# Mutating a nanobody against a phage DUF7253 protein

The target was a DUF7253 domain-containing protein, or possibly one domain of it, from an unclassified Caudoviricetes phage.

Target sequence: MRYIGEIGFAETRETSPGIWQEVITPRRYRGTVRTASRRYNDGDYVNGSLKTNAVISIVGDDYAFKYLFAIRWCMWMNTLWTVAYVDVKRPRIELTLGDRYNVQNGG

Starting nanobody sequence: QVQLVESGGGLVQPGRSLRLSCAASGYTGKNYLGAWYRQAPGKQRELVASILSDGGAYYADSVKGRFTISRDNGKNTVYLQMNSLKPEDTAVYYCNVQVRAYWGQGTQVTVSS

Folding the sequences together gives this model.
Amino acid sequence: MRYIGEIGFAETRETSPGIWQEVITPRRYRGTVRTASRRYNDGDYVNGSLKTNAVISIVGDDYAFKYLFAIRWCMWMNTLWTVAYVDVKRPRIELTLGDRYNVQNGG
Amino acid sequence: QVQLVESGGGLVQPGRSLRLSCAASGYTGKNYLGAWYRQAPGKQRELVASILSDGGAYYADSVKGRFTISRDNGKNTVYLQMNSLKPEDTAVYYCNVQVRAYWGQGTQVTVSS
């Protein structure tokens, strides 16, 4: 199945003099998506957590290869997901999605 | 649980070399990704070098040509060879594996006359 979506990369910016904070910059990528088989009952809403078995294979660019350790989320099914595991198979980057990404704020 | 131990830092004169090691215990993955970051006092933590599962390596412009990242998958260890050290390389150096960041104590590198 075709994938077109955004991947959130962390950048650190000086938001006030002497104060550095992480800002997420989305970047758009294309590729394919596949669903891994489930082996146990993990599709339930446990404590409000939605689950996915998706593996996203994007066509990487120089930025993605250089900054893949800065990935915080991958958009899939109109939802932001953490990335549990990454494998590099040039020109592709395979992203195994983890739990739903939760945006944290100051309080 | 993955545990990371950085080592190999120290105080050296400009132009000298150091080799940093990052031993990852508890990691069982086949496709070992590794990265080194550094943080100087009052500055943000920055990416220094990374090595990807296919062996591709990436470097910050400020260290390109002087630093070399490598790995030994048999020992779950990532190395950073730092040559031609400069005072601006003074920082605490941290390693990371895969996209999940585990931040240990780091290893101090001080480059001073």

The site centred on a helical stretch of the target (F65 to A70), a strand (A84 to V88) and the loop residue R90. All structures and binding effects were computed, with no experimental measurements involved.

Numbering is sequential along each chain, rather than by an antibody scheme. Every mutation was in the nanobody, and each round was compared with the parent sequence, the best design up to then.

## Round 1: L33F/D54E/Q98I

L33 in CDR1 lay against target F69 and V86, and D54 in CDR2 formed a salt bridge with target R90. Q98 in CDR3 touched target Y85 and hydrogen-bonded to the V86 backbone. The variant was predicted to bind far more weakly and was dropped. It had no reliable pose, leaving the cause unresolved, although isoleucine cannot make glutamine's side-chain hydrogen bond.

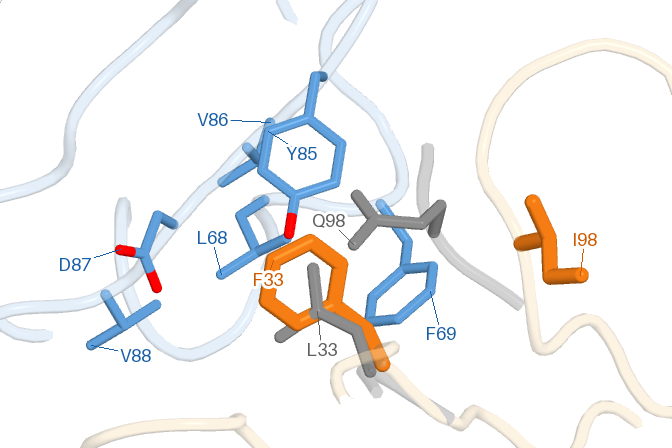
L33F and Q98I overlaid on the parent's pose near target F69, Y85 and V86, with old side chains gray, new ones orange and target residues blue. These views use one predicted model apiece and draw its polar contacts as dashes; only those that persist from model to model count as bonds in the text.

## Round 2: G56V

G56 in CDR2 only grazed target R90. Valine was expected to help, and G56V entered the parent sequence. V56 rested on R90, probably covering the nonpolar stem of the arginine, and the gain came despite binder N31 and Q44 losing contacts with target D87 and T12, respectively.

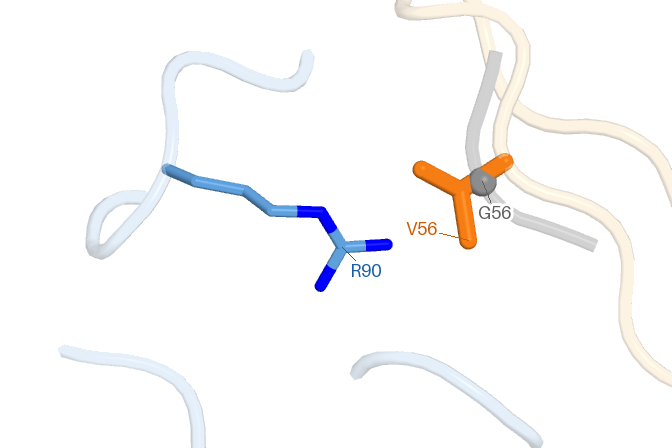
G56V beside target R90.

## Round 3: L33N/R100N

L33 sat on target F69 and V86, while R100 in CDR3 had no stable partner. The double mutant was predicted to bind more tightly and became the parent sequence. N33 touched target L68 and F69 and hydrogen-bonded to the V86 backbone, while N100 bonded to the F69 backbone. Small amides plausibly suited the exposed main chain beside this hydrophobic patch, though their contributions were not separated.

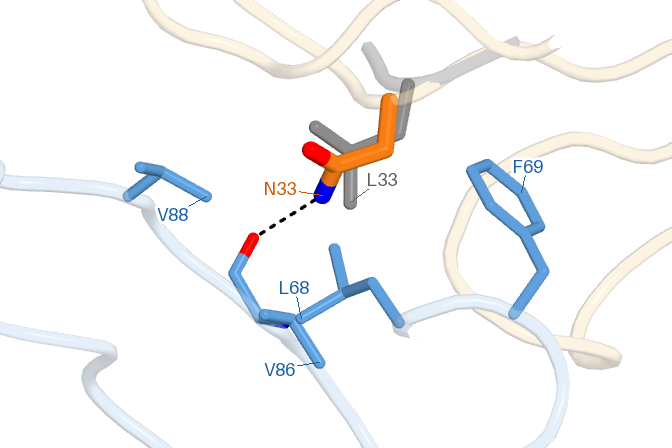
L33N among target L68, F69 and V86.

## Round 4: D54A

D54 paired with target R90 and by now also touched V88. Alanine was expected to hurt severely and was rejected. No dependable pose emerged, but this single mutation suggested that the negative charge facing R90 anchored the interface.

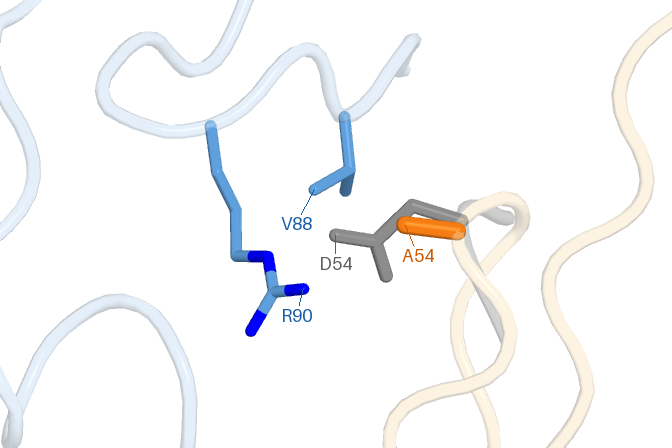
D54A near target V88 and R90.

## Round 5: S53V/Y59N

In CDR2, S53 hydrogen-bonded to target D87 and the V88 backbone, and Y59 brushed target K66. Predicted binding was much weaker, so the parent sequence stayed. V53 leaned on V88 without either hydrogen bond, and N59 remained peripheral. Binder N33 and Q98 both lost their bonds to the target V86 backbone, so the branched valine may have nudged the nanobody off the strand.

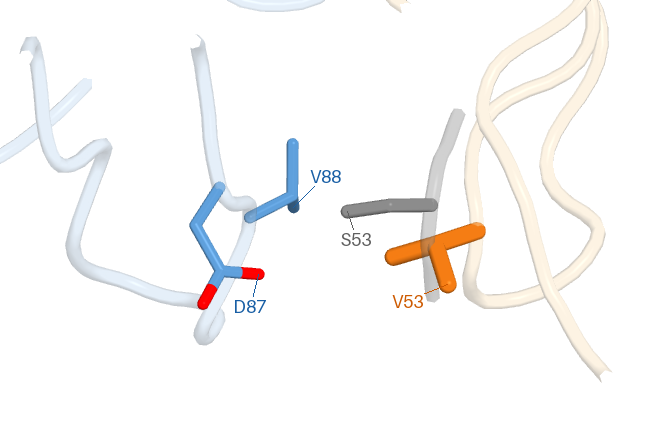
S53V next to target D87 and V88.

## Round 6: K30S/N33P

K30 in CDR1 made no lasting contact, whereas N33 touched target L68 and F69 and bonded to the V86 backbone. The pair was expected to hurt badly and was discarded. No credible pose was found. Proline cannot donate a hydrogen bond, making it the likelier cause, though K30S could have contributed.

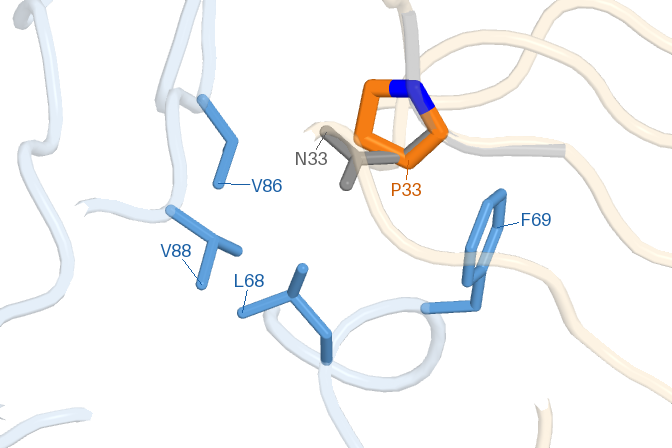
N33P with target L68, F69 and V86.

## Round 7: G29L/Y32K/S53G

G29 and Y32 in CDR1 had no regular target contacts, and S53 held its hydrogen bonds to target D87 and V88. This variant was predicted to bind more tightly, and all its mutations were carried forward. L29 and G53 made no steady contact, K32 just reached D87, and binder Q44 picked up target Q21. These contacts did not explain the gain, but the serine's bonds were evidently dispensable here, which pointed to bulk or Y59N as the problem in round 5.

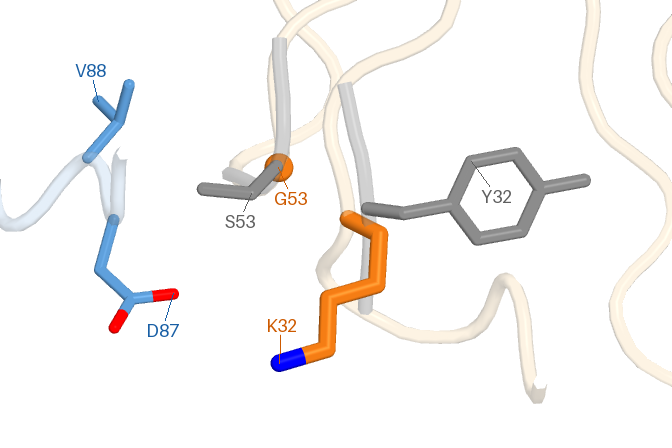
S53G and Y32K near target D87 and V88.

## Round 8: G34A/N96V/A101K

G34 in CDR1 skimmed target F69. In CDR3, N96 lay against F69 and A101 grazed target A84. Together the mutations were expected to help, giving a new parent sequence. Each kept much the same contact, while binder Q98 gained packing against target V86. Valine may have been a better neighbour for the F69 ring than a polar amide, but it was not tested alone.

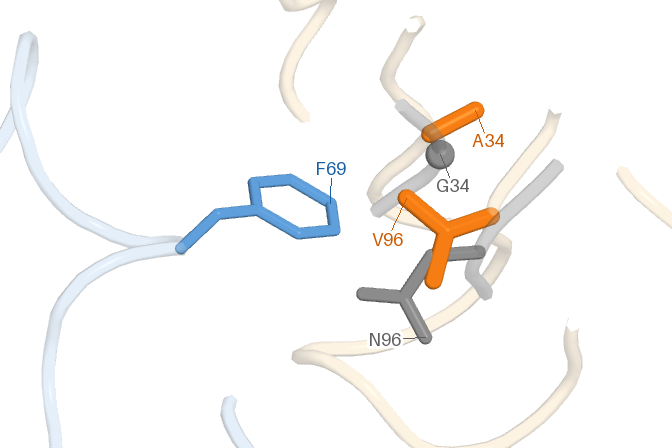
N96V and G34A around target F69.

## Round 9: S50L/Y58M/N100L

In CDR2, S50 touched target F69, while Y58 lay across target F65 and K66 and hydrogen-bonded to R90. N100 bonded to the target F69 backbone. The variant was predicted to bind far more weakly and was set aside. It lacked a trustworthy pose, with the missing polar groups and crowding of F69 both possible causes.

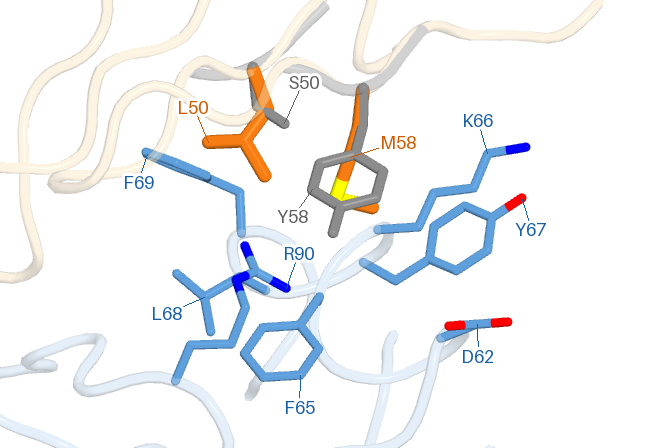
Y58M and S50L overlaid on the parent's pose near target F65, K66, F69 and R90.

## Round 10: D54F/Y58F/N100T

D54 and Y58 both engaged target R90, and N100 held the target F69 backbone. These substitutions were expected to hurt greatly and were not kept. No convincing pose resulted. The phenylalanines removed both the carboxylate and the hydroxyl facing R90, and round 4 suggested that losing the carboxylate could be enough.

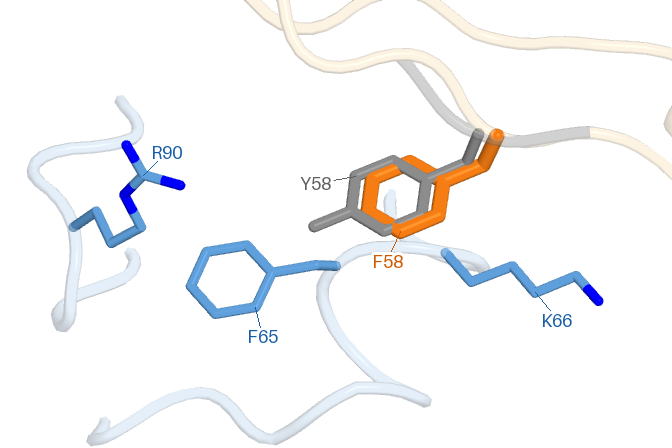
Y58F beside target F65, K66 and R90.

## Round 11: Y27Q/D54G/Y58E

Y27 in CDR1 brushed target Y85, D54 paired with target R90, and Y58 spanned target F65, K66 and R90. Much weaker binding was predicted, leaving the parent sequence in place. The pose was unresolved. An acid at 58 apparently could not make up for the loss of both D54 and the tyrosine ring.

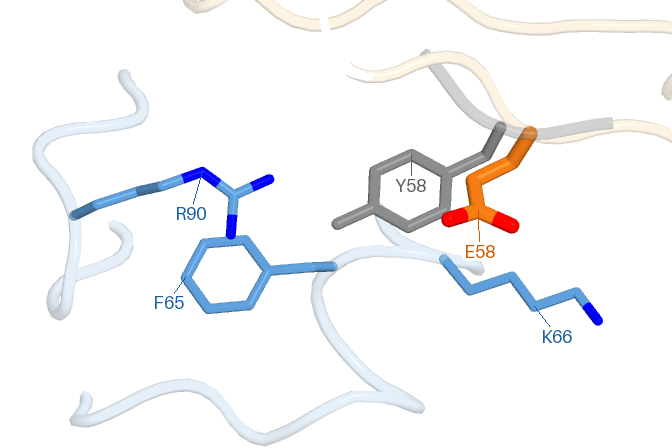
Y58E with target F65, K66 and R90.

## Round 12: Y27R

Y27 made only glancing contact with target Y85. Arginine left predicted binding about the same and was not adopted. R27 found no steady partner, and binder Q98 lost its packing on target V86. Position 27 seemed to contribute little.

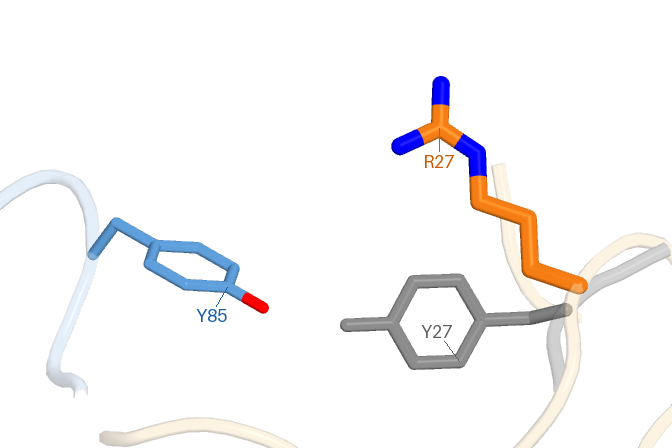
Y27R near target Y85.

## Round 13: A35V/N100W

A35 in CDR1 sat against target F69, and N100 bonded to that residue's backbone. The larger side chains were expected to hurt substantially and were rejected. V35 still touched F69, and W100 kept the backbone bond while packing on target F69 and R72. However, binder Y37 lost its bond to the F69 backbone, and Q98 and V99 lost packing on target V86 and L68, respectively. The added bulk probably disturbed a close fit.

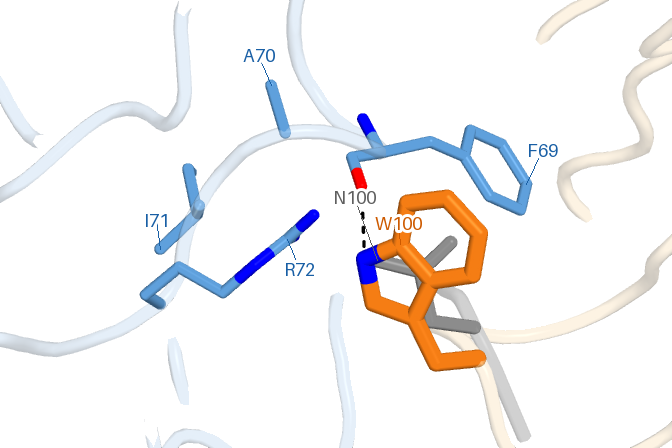
N100W alongside target F69 and R72.

## Round 14: V56T/V96I/Q98L

V56 rested on target R90 and V96 on target F69. Q98 touched target Y85 and V86 and bonded to the V86 backbone. This combination was predicted to bind more weakly and was dropped. T56 added a hydrogen bond to R90 and I96 stayed on F69, but L98 kept only Y85. Binder Y37 and S50 also lost contacts with F69. Losing the glutamine's backbone bond, or crowding F69, may have outweighed the gains, which included binder N100 reaching target R72.

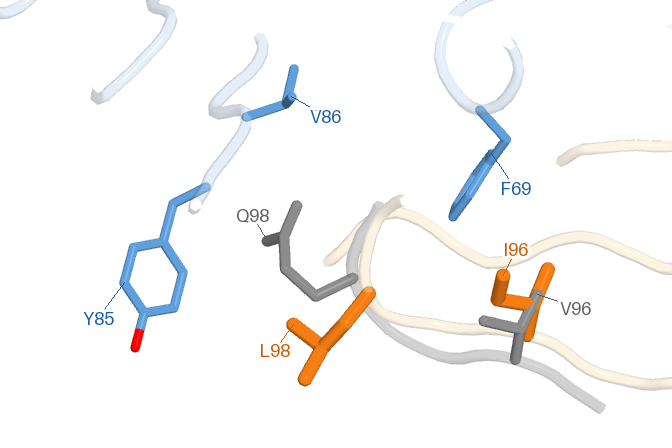
Q98L and V96I near target F69, Y85 and V86.

## Round 15: Y59I

Y59 lay at the fringe of the site, just reaching target K66. Isoleucine was expected to make little difference, and the parent sequence was retained. I59 made the same faint contact, suggesting that the ring was unimportant.

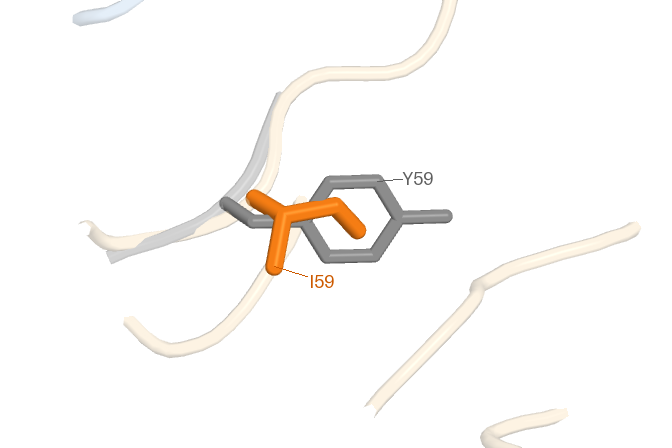
Y59I, with no target residue close enough to draw.

## Round 16: S50F/V56Q/N100Y

S50 and N100 both contacted target F69, and V56 covered target R90. The variant was predicted to bind much more weakly and went no further. Without a reliable pose the cause was uncertain, but the new aromatic rings may have overfilled the space around F69.

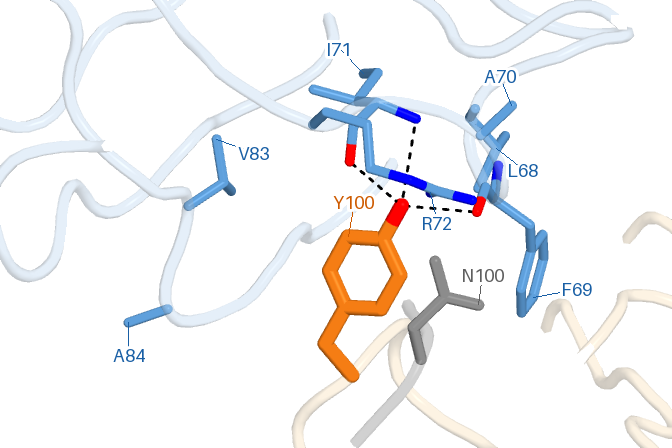
N100Y among target F69, A70, I71 and R72.

## Round 17: D54Y

D54 supplied the salt bridge to target R90. Tyrosine was expected to hurt heavily and was discarded. Y54 packed against target V88 and R90, but the salt bridge vanished, as did the contacts of binder V56 and Y58 with R90. Packing appeared to be a poor substitute for charge here.

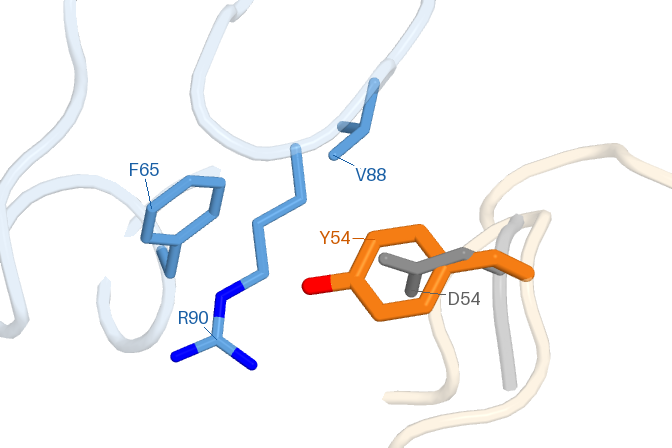
D54Y against target V88 and R90.

## Round 18: N33P

N33 touched target L68 and F69 and bonded to the V86 backbone. With proline alone, weaker binding was predicted, so asparagine stayed. P33 kept the packing but lost the hydrogen bond, and binder Y37, Y58 and D61 lost polar links to target F69, R90 and K66, respectively. This supported a role for the amide, although proline may also have strained CDR1.

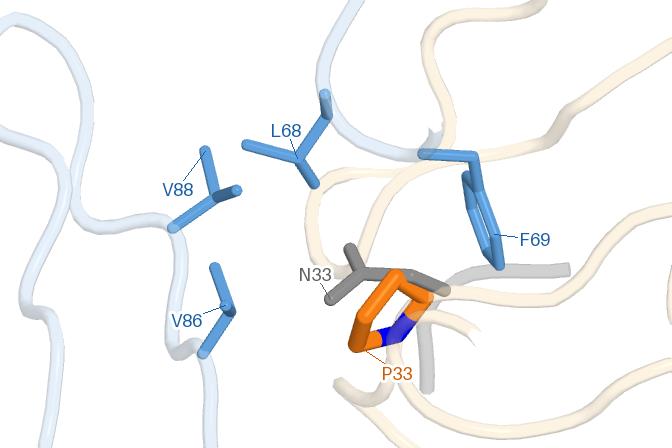
N33P beside target L68, F69 and V86.

## Round 19: A34M/D54E/V56W

A34 grazed target F69, D54 paired with target R90, and V56 lay against that arginine. The triple mutant was predicted to bind more weakly and was not kept. E54 preserved the salt bridge and touched target V88, W56 stayed on R90, and M34 still only skimmed F69. Binder Q98 lost packing on target V86. The retained charge may explain why the decline was milder than with D54A or D54Y.

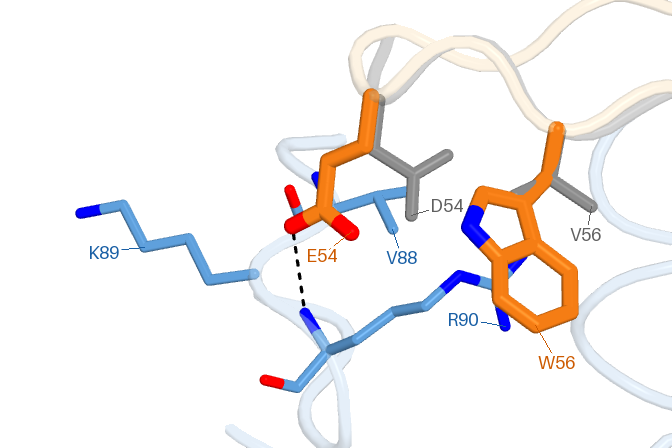
D54E and V56W near target V88 and R90.

## The final design

The best design was the round 8 sequence, carrying G29L/Y32K/L33N/G34A/S53G/G56V/N96V/R100N/A101K. It was predicted to bind far more tightly than the starting nanobody, with a confidently modelled interface.

Final sequence: QVQLVESGGGLVQPGRSLRLSCAASGYTLKNKNAAWYRQAPGKQRELVASILGDGVAYYADSVKGRFTISRDNGKNTVYLQMNSLKPEDTAVYYCVVQVNKYWGQGTQVTVSS

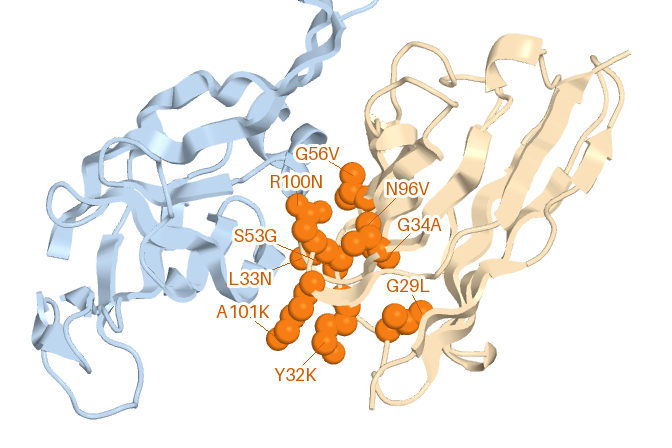
The final complex, with the target pale blue, the nanobody pale orange and side chains that differ from the start as orange spheres.

## What this target wants from a binder

The predictions favored a snug, largely nonpolar pocket for target F69, lined by binder A35, Y37, L47, S50, V96 and V99, with L52 covering target F65, L68 and V88. Around it they favored amides that reach the target's backbone: N33 and Q98 to V86, and N100 to F69. At target R90 they favored an acid at binder position 54, preferably aspartate, flanked by V56 and the Y58 hydroxyl. The Y58 ring also covered target F65 and K66, and binder D61 paired with K66.

The predictions argued most clearly against removing the charge at binder position 54 or placing proline at 33. Larger residues at 35, 50 and 100, valine at 53 and nonpolar replacements for Q98 were also disfavored, though only in combination with other mutations. Positions 27 and 59 each tolerated a substitution with little predicted effect.